The target is biopolymer transport protein ExbD/TolR from Microseira wollei.

Target sequence (residues unprefixed): MTVTIDSQGELAVNRESIGLEALEGAVQKLRKPDQELLIVLNADKAVNHGQVVQVMDKLRRIEGAKLAIATQKP

Starting antibody Fv (heavy chain H: and light chain L:, each numbered sequentially): VH: QVQLQQSGAELVRPGTSVKVSCKASGYDSTNVFIEWIKQRPGQGLEWIGVILIGAGITNYNEKFRVKATLTADKSSSTAYMQLSSLTSDDSAVYFCARGAFHYWGQGTLVTVSA VL: DIVMTQAAPSVPVTPGESVSISCRSSKSLVGSDGITYLFWFLQRPGQSPQVLIYRASTRKSGVPDRFSGSGSGTAFTLRISRVEAEDVGVYYCMQDGETPLTFGSGTRLEIK

Folding the sequences together gives this model.
Amino acid sequence: MTVTIDSQGELAVNRESIGLEALEGAVQKLRKPDQELLIVLNADKAVNHGQVVQVMDKLRRIEGAKLAIATQKP
Amino acid sequence: QVQLQQSGAELVRPGTSVKVSCKASGYDSTNVFIEWIKQRPGQGLEWIGVILIGAGITNYNEKFRVKATLTADKSSSTAYMQLSSLTSDDSAVYFCARGAFHYWGQGTLVTVSA
Amino acid sequence: DIVMTQAAPSVPVTPGESVSISCRSSKSLVGSDGITYLFWFLQRPGQSPQVLIYRASTRKSGVPDRFSGSGSGTAFTLRISRVEAEDVGVYYCMQDGETPLTFGSGTRLEIK
């Protein structure tokens, strides 16, 4: 599944907008049973480091979650 | 079978630096979070920070931001913690943990002695 | 920073009896998602800590059902029924609801 942070700092999980506090719940709702949970984070180049860390801090609480960081290409 | 193998005990002098390793092994150990925890005798447990191995992104307990530097080598699935300007207060066992604290390394004893 | 308080540094117990270990937080550990972000760990002598309970009341797979966690908000209890010799060690609570992650000072379980 993919988490995005757009140029305005808005979060989405699989293209559905969410708030930061709802991120973990949204990821849990979409995970498939008996499958590895790999989350790909696509963050706009303009997104500051602190926002990326906030997203990381929510996701690391999920047992078994892995996080790959993808950069957007122009 | 998830395992975390930490480097061996260190006996070091004050004012120097030390680097502790934590090698993650088992099924797909890339893109994982590694937590670091300090335990001084009689002082309990303190969270130092976290690193995401794949991207190298960190978040530190502010108490340790100057003392500790977390790094990672993605190709070997190894996380590192460097402790700088060592004092006797840095003498402790240092643990790494994974999987939201569900898996722990065996600990690395660091002893700072004049 | 959220302060985690374990008021009792040690608790004596007679084998086969039950014991409760308390933990308090300076701030509610209930997230907006309804999850209570509290762990209980056991550290046996010479060993690394191990998770017993997470999310305040969820027992980790493989942990005997004589261990149970309860509480919400700011007050939490770990109950150990039918205490066995292998239960000796130090019990820590920890919160992961916000950074920095913080631990209680530990409660040592001692067999009388």
């Amino acid at each position: 599944m993919t988490v995005t942070i757009d140029s305005q700092g808005e979060l989405a999980v699989n293209r559905e907008s969410i708030g930061l506090e709802a991120l973990e719940g949204a990821v849990q709702k979409l995970r498939k049973p008996d499958q590895e949970l790999l989350i790909v984070l696509n963050a706009d180049k303009a997104v500051n480091h602190g926002q990326v860390v906030q997203v990381m801090d929510k996701l690391r609480r999920i047992e078994g979650a892995k996080l790959a960081i993808a950069t957007q290409k122009p | 079978q998830v395992q975390l193998q930490q480097s061996g005990a260190e006996l070091v002098r004050p004012g120097t630096s030390v680097k502790v390793s934590c090698k993650a092994s088992g099924y797909d150990s890339t893109n994982v979070f590694i937590e670091w925890i300090k335990q001084r005798p009689g002082q309990g447990l303190e969270w130092i920070g976290v690193i995401l191995i794949g991207a190298g992104i960190t978040n530190y307990n502010e108490k340790f931001r100057v003392k500790a530097t977390l790094t990672a080598d993605k190709s070997s699935s190894t996380a590192y913690m460097q402790l700088s300007s060592l004092t006797s207060d840095d003498s402790a066992v240092y643990f790494c943990a994974r999987g939201a604290f569900h898996y722990w390394g065996q600990g690395t004893l660091v002893t700072v002695s004049a | 920073d959220i302060v985690m308080t374990q008021a009792a540094p040690s608790v004596p117990v007679t084998p086969g009896e039950s014991v409760s270990i308390s933990c308090r937080s300076s701030k509610s550990l209930v997230g907006s998602d309804g999850i209570t972000y509290l762990f209980w760990f056991l550290q046996r002598p010479g060993q690394s800590p191990q998770v017993l309970i997470y999310r305040a009341s969820t027992r980790k797979s493989g942990v005997p059902d004589r261990f149970s966690g309860s509480g919400s908000g700011t007050a939490f209890t770990l109950r150990i029924s039918r205490v066995e010799a292998e239960d000796v060690g130090v019990y820590y609570c920890m919160q992961d609801g916000e950074t920095p992650l913080t631990f209680g000072s530990g409660t040592r379980l001692e067999i009388k």

All structures and outcomes described here are computed predictions, not laboratory measurements.

Problem: Trial 1 combines H:p.Thr30Ser and H:p.Glu35Val. H:Thr30 grazes target Lys66, and H:Glu35 forms a salt bridge with target Arg60. How does the variant compare with its parent, the best design so far?

Solution: Computed binding goes down sharply, so the starting design remains the parent. No reliable pose emerges. Valine cannot balance Arg60's charge, a plausible cause, though neither edit is tested alone.

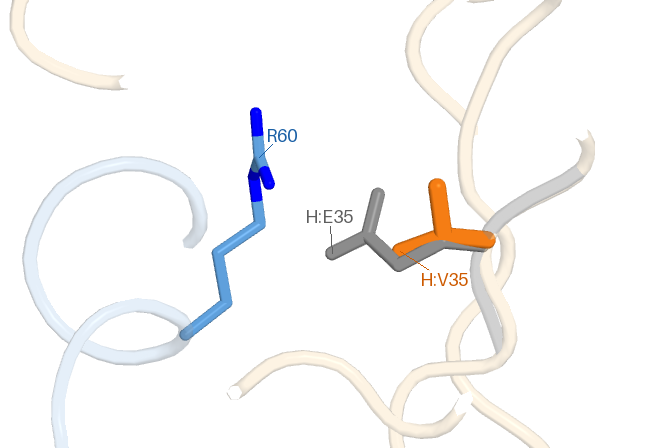
H:p.Glu35Val is overlaid on the parent's pose near Arg60, with the old side chain gray, the new orange and the target blue. The close-ups each come from a single predicted structure, whose polar contacts are dashed; the discussion ignores those that don't recur across predictions.

Problem: Trial 2 makes H:p.Arg98Asp and H:p.Phe101Leu in CDR-H3. H:Arg98 lies near Lys66, another positive charge, while H:Phe101 brushes Arg60. What happens?

Solution: Computed binding goes far down, and both edits are dropped. The antibody cannot be placed confidently. Reversing the charge looks complementary, but either original residue may support the loop's shape.

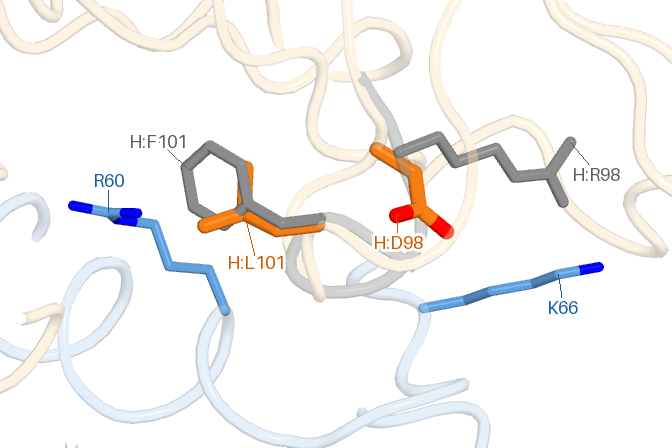
H:p.Arg98Asp and H:p.Phe101Leu are overlaid on the parent's pose beside Arg60 and Lys66.

Problem: In CDR-H1, H:Asp28 sits near the like-charged Glu36 and holds Lys66 through packing, a salt bridge and a backbone hydrogen bond. What does H:p.Asp28Glu do in trial 3?

Solution: It sends computed binding steeply down and is discarded. The pose is uncertain, but since the charge is preserved, the extra methylene probably disturbs a precise fit.

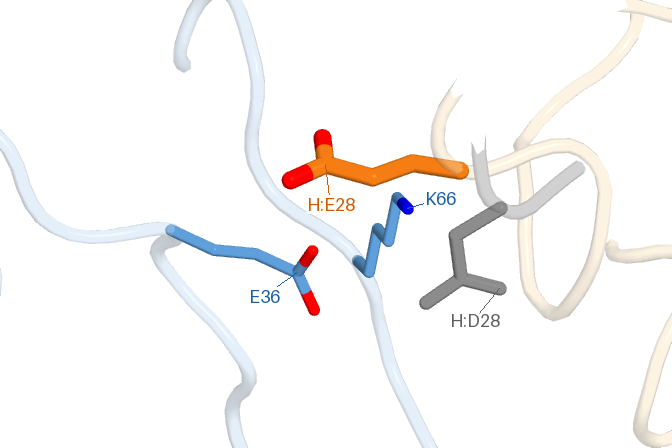
H:p.Asp28Glu is overlaid on the parent's pose beside Glu36 and Lys66.

Problem: Trial 4 pairs H:p.Asn31Asp with H:p.Glu35Phe. H:Asn31 rests against strand residues Leu67 and Ala68, hydrogen-bonding to Leu67 backbone to backbone; H:Glu35 pairs with Arg60. What follows?

Solution: Computed binding goes down heavily, and the parent stands. No dependable pose is found. A charge beside the nonpolar strand residues, or a bulky ring replacing Arg60's partner, could be responsible.

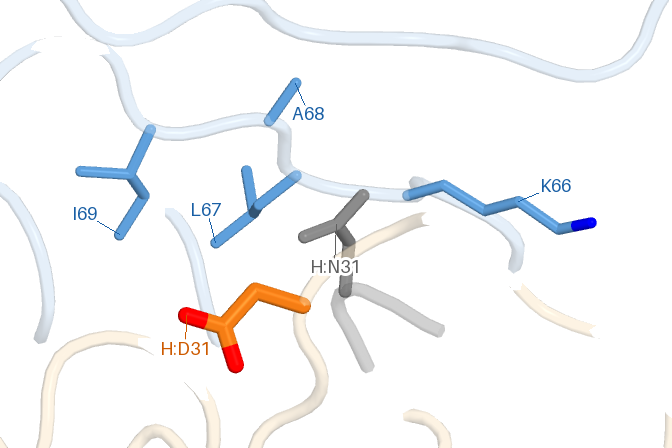
H:p.Asn31Asp appears with Lys66, Leu67, Ala68 and Ile69.

Problem: Trial 5 makes H:p.Asn31Gln at that strand contact and H:p.Ala100Lys in CDR-H3, where alanine skims Arg60, Arg61 and Glu63. How does it fare?

Solution: Neither edit is kept, as computed binding goes far down. The pose is unresolved. Lysine may crowd and repel the arginines, although glutamine could also disturb the strand contact.

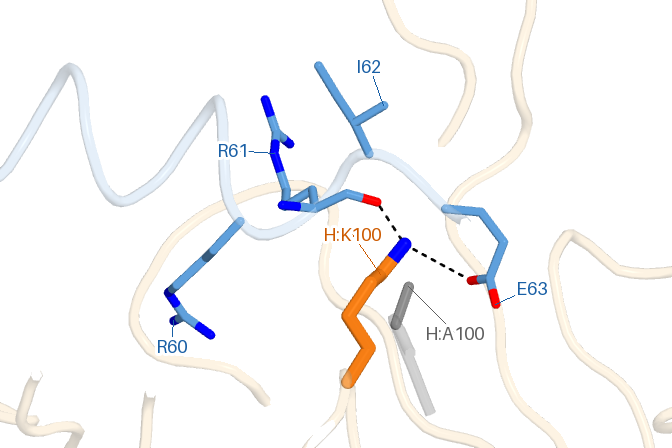
H:p.Ala100Lys appears with Arg60, Arg61, Ile62 and Glu63.

Problem: Trial 6 replaces the asparagine against Leu67 and Ala68 through H:p.Asn31Tyr. What is the effect?

Solution: Computed binding holds about level, and the parent stays. Tyrosine keeps the backbone bond and extends its packing to Leu38 and Lys66. H:Ile57 also reaches His49, and H:Asn59 settles against Asp57, yet these additions bring no clear benefit.

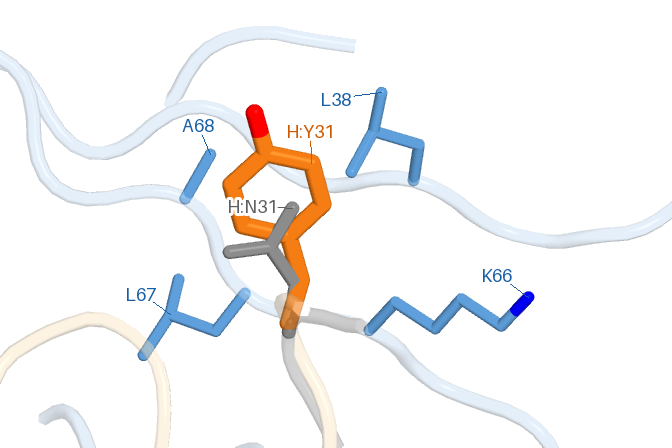
H:p.Asn31Tyr is shown with Leu38, Lys66, Leu67 and Ala68.

Problem: Trial 7 combines H:p.Asn31Tyr, at the same strand contact, with L:p.Arg55His in CDR-L2, where arginine only just reaches Gln28. What results?

Solution: Computed binding goes up, and both edits enter the parent. H:Tyr31 lies along Lys66, Leu67 and Ala68 with the backbone bond intact; L:His55 grazes Glu24 and Gln28. Elsewhere, H:Phe33 meets Leu59, H:Leu52 meets Met56, and H:His102 hydrogen-bonds to Glu63. Since tyrosine alone is neutral, histidine or the combination probably matters, though histidine's faint contacts do not explain how.

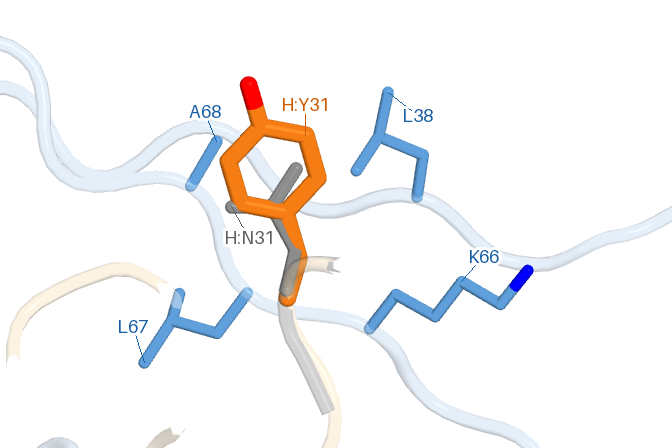
H:p.Asn31Tyr is drawn beside Leu38, Lys66, Leu67 and Ala68.

Problem: Trial 8 applies H:p.Asp28Glu to this parent, whose aspartate still bonds with Lys66. How does it respond?

Solution: Computed binding goes down, so aspartate stays. Glutamate only brushes Glu36 and Lys66, and H:His102 loses its bond to Glu63. The longer acid apparently cannot reproduce the salt bridge's geometry.

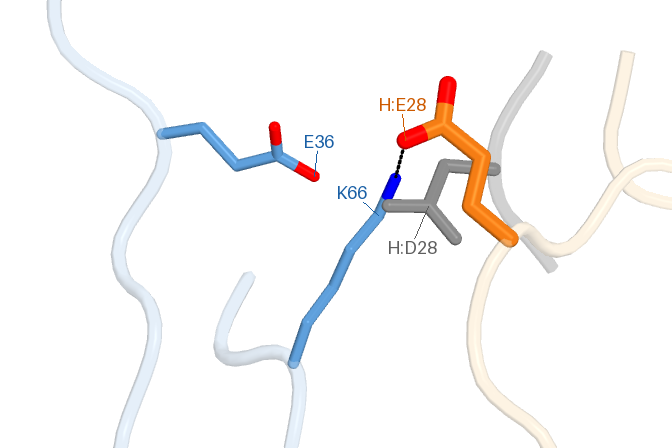
H:p.Asp28Glu appears with Glu36 and Lys66.

Problem: Trial 9 replaces the positive charge near Lys66 with an aromatic ring through H:p.Arg98Trp. What changes?

Solution: The edit takes computed binding down and is dropped. Tryptophan finds no lasting target contact. H:Tyr27 gains packing with Lys66 and H:Tyr31 with Ile69, but H:Asp28 and H:Tyr31 lose their backbone bonds, and H:Val32 leaves Lys66. Arginine may therefore help position CDR-H1, consistent with trial 2.

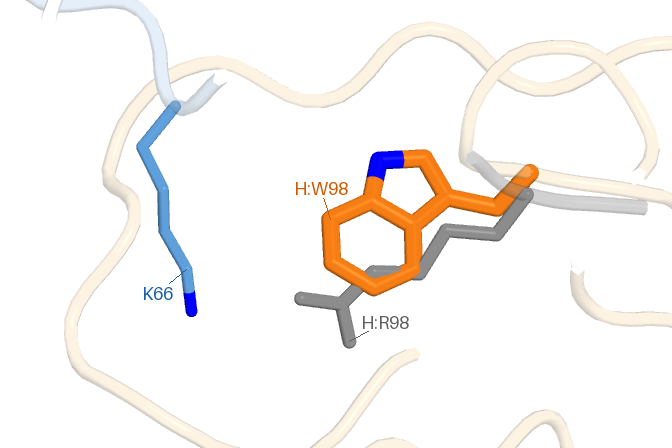
H:p.Arg98Trp is shown with Lys66.

Problem: In CDR-L1, L:Asp33 sits near another acid, Glu24, on a target helix. What comes of L:p.Asp33Ser in trial 10?

Solution: Computed binding goes up, making this the parent. Serine merely grazes Gly25, but L:Ile35 now rests on Glu24 and H:Tyr27 gains a backbone bond to Lys66. Relief of charge repulsion likely outweighs the loss of a salt bridge between L:Asp96 and Arg60.

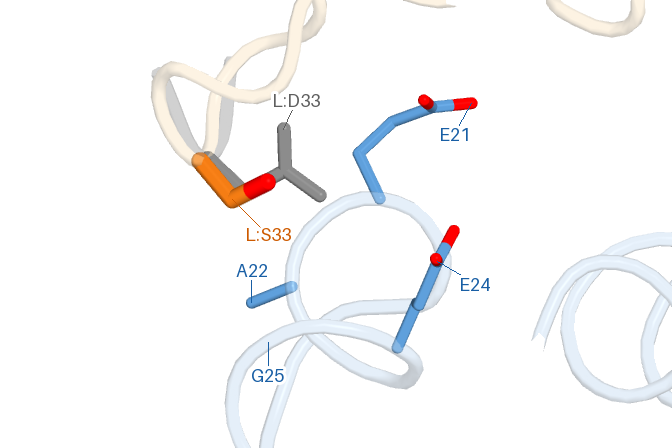
L:p.Asp33Ser appears with Glu21, Ala22, Glu24 and Gly25.

Problem: H:Asp28 retains its salt bridge and backbone bond to Lys66 in this parent. What does H:p.Asp28Glu do in trial 11?

Solution: Computed binding goes down sharply, and the edit is rejected. Glutamate scarcely reaches Lys66, H:Tyr27 loses its backbone bond, and H:Tyr31 trades Leu38 and Lys66 for Ile69. Losses in three backgrounds suggest that length matters here.

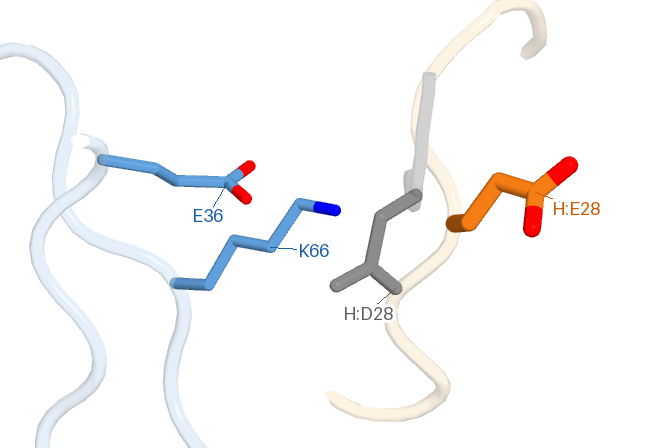
H:p.Asp28Glu is drawn beside Glu36 and Lys66.

Problem: Trial 12 makes H:p.Ser29Gln and H:p.Thr58Phe. H:Ser29 has no consistent target contact, and H:Thr58 in CDR-H2 lightly touches Val53 and Met56. What is the outcome?

Solution: The parent is retained because computed binding goes far down. Glutamine makes no stable contact, and phenylalanine only skims Val53. H:Tyr27 and H:Tyr31 change contacts as in trial 11, suggesting that added bulk at one or both sites shifts CDR-H1.

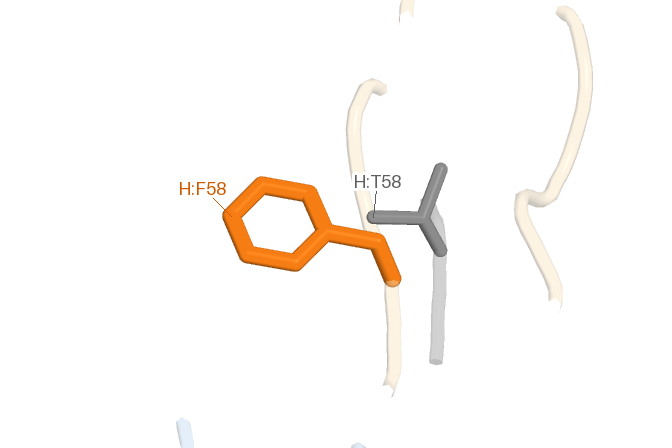
H:p.Thr58Phe is shown with no target residue close enough to draw.

Problem: H:Val32 leans on Lys66, and H:Phe33 nestles among Met56, Leu59, Arg60 and Leu67. How do H:p.Val32Gln and H:p.Phe33Asp fare in trial 13?

Solution: They drive computed binding far down and are discarded. No trustworthy pose remains. Burying a charge in a largely hydrophobic patch is probably costly, though glutamine may contribute.

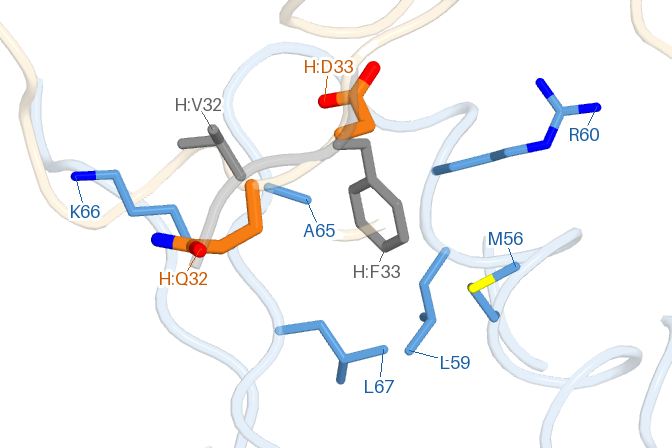
H:p.Val32Gln and H:p.Phe33Asp are overlaid on the parent's pose near Met56, Leu59, Arg60, Lys66 and Leu67.

Problem: Trial 14 combines L:p.Leu29Val in CDR-L1 with L:p.Leu101Pro in CDR-L3. L:Leu29 has no persistent target contact, while L:Leu101 lies against Arg60. What happens?

Solution: Computed binding goes up, and both edits are carried forward. Valine stays out of contact, and proline still meets Arg60. L:Ser32 gains hydrogen bonds to Glu24 and the Gly25 backbone, while L:Ile35 leaves Glu24 and the bonds from H:Tyr27 to Lys66 and L:Tyr37 to Arg61 disappear. Either edit may help reseat the light-chain loops against the helix.

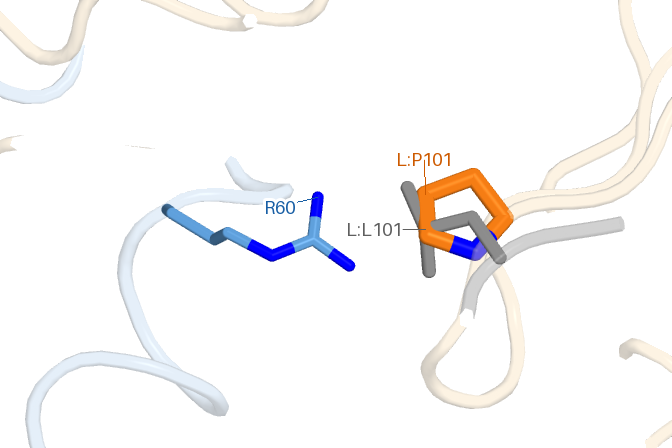
L:p.Leu101Pro appears with Arg60.

Problem: Trial 15 makes L:p.Ser33Gly and L:p.Asp96Glu. In this parent, L:Ser33 hydrogen-bonds to Glu24 and touches Gln28, and L:Asp96 again forms a salt bridge with Arg60. What follows?

Solution: Computed binding goes down, leaving the parent in place. L:Glu96 keeps the bridge and adds packing and a backbone bond with Arg61. However, glycine only brushes Gly25, L:Ser32 loses its bonds to Glu24, and L:Tyr37 loses one to Gln28. Glycine's flexibility and missing hydroxyl may loosen this network, though the edits are not separated.

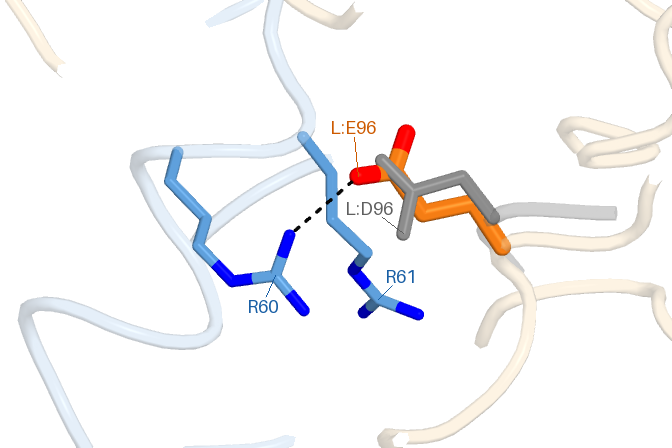
L:p.Asp96Glu is shown with Arg60 and Arg61.

The best design overall comes from trial 14 and carries H:p.Asn31Tyr, L:p.Leu29Val, L:p.Asp33Ser, L:p.Arg55His and L:p.Leu101Pro. Its computed binding is far above the start's, and its interface is confidently predicted.

Final sequence: VH: QVQLQQSGAELVRPGTSVKVSCKASGYDSTYVFIEWIKQRPGQGLEWIGVILIGAGITNYNEKFRVKATLTADKSSSTAYMQLSSLTSDDSAVYFCARGAFHYWGQGTLVTVSA VL: DIVMTQAAPSVPVTPGESVSISCRSSKSVVGSSGITYLFWFLQRPGQSPQVLIYHASTRKSGVPDRFSGSGSGTAFTLRISRVEAEDVGVYYCMQDGETPPTFGSGTRLEIK

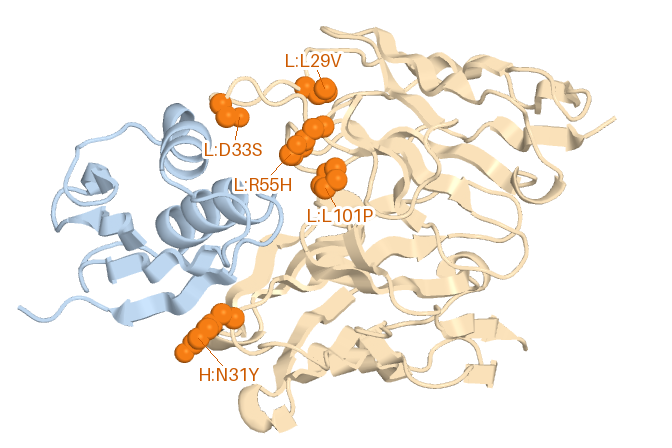
The final complex shows the target in pale blue and the binder in pale orange, with side chains that differ from the start as orange spheres.

Along the target's strand, the predictions favor a short acid, H:Asp28, for Lys66 and a backbone bond to Leu67, which H:Asn31 and H:Tyr31 both supply. The patch around Met56, Leu67 and Ile69 suits the nonpolar H:Phe33, H:Leu52 and H:Ile57. Arg60 takes the acids H:Glu35 and L:Asp96, with L:Pro101 alongside, while Glu24 suits the small, neutral hydrogen-bond donors L:Ser32 and L:Ser33.

The predictions argue against lengthening H:Asp28, placing an acid beside Glu24, or replacing H:Arg98 merely because a like charge is nearby. Less certainly, since the evidence comes from paired edits, they also disfavor removing H:Glu35's charge, putting a charge in place of H:Phe33 or H:Ala100, enlarging H:Ser29 or H:Thr58, and reducing L:Ser33 to glycine.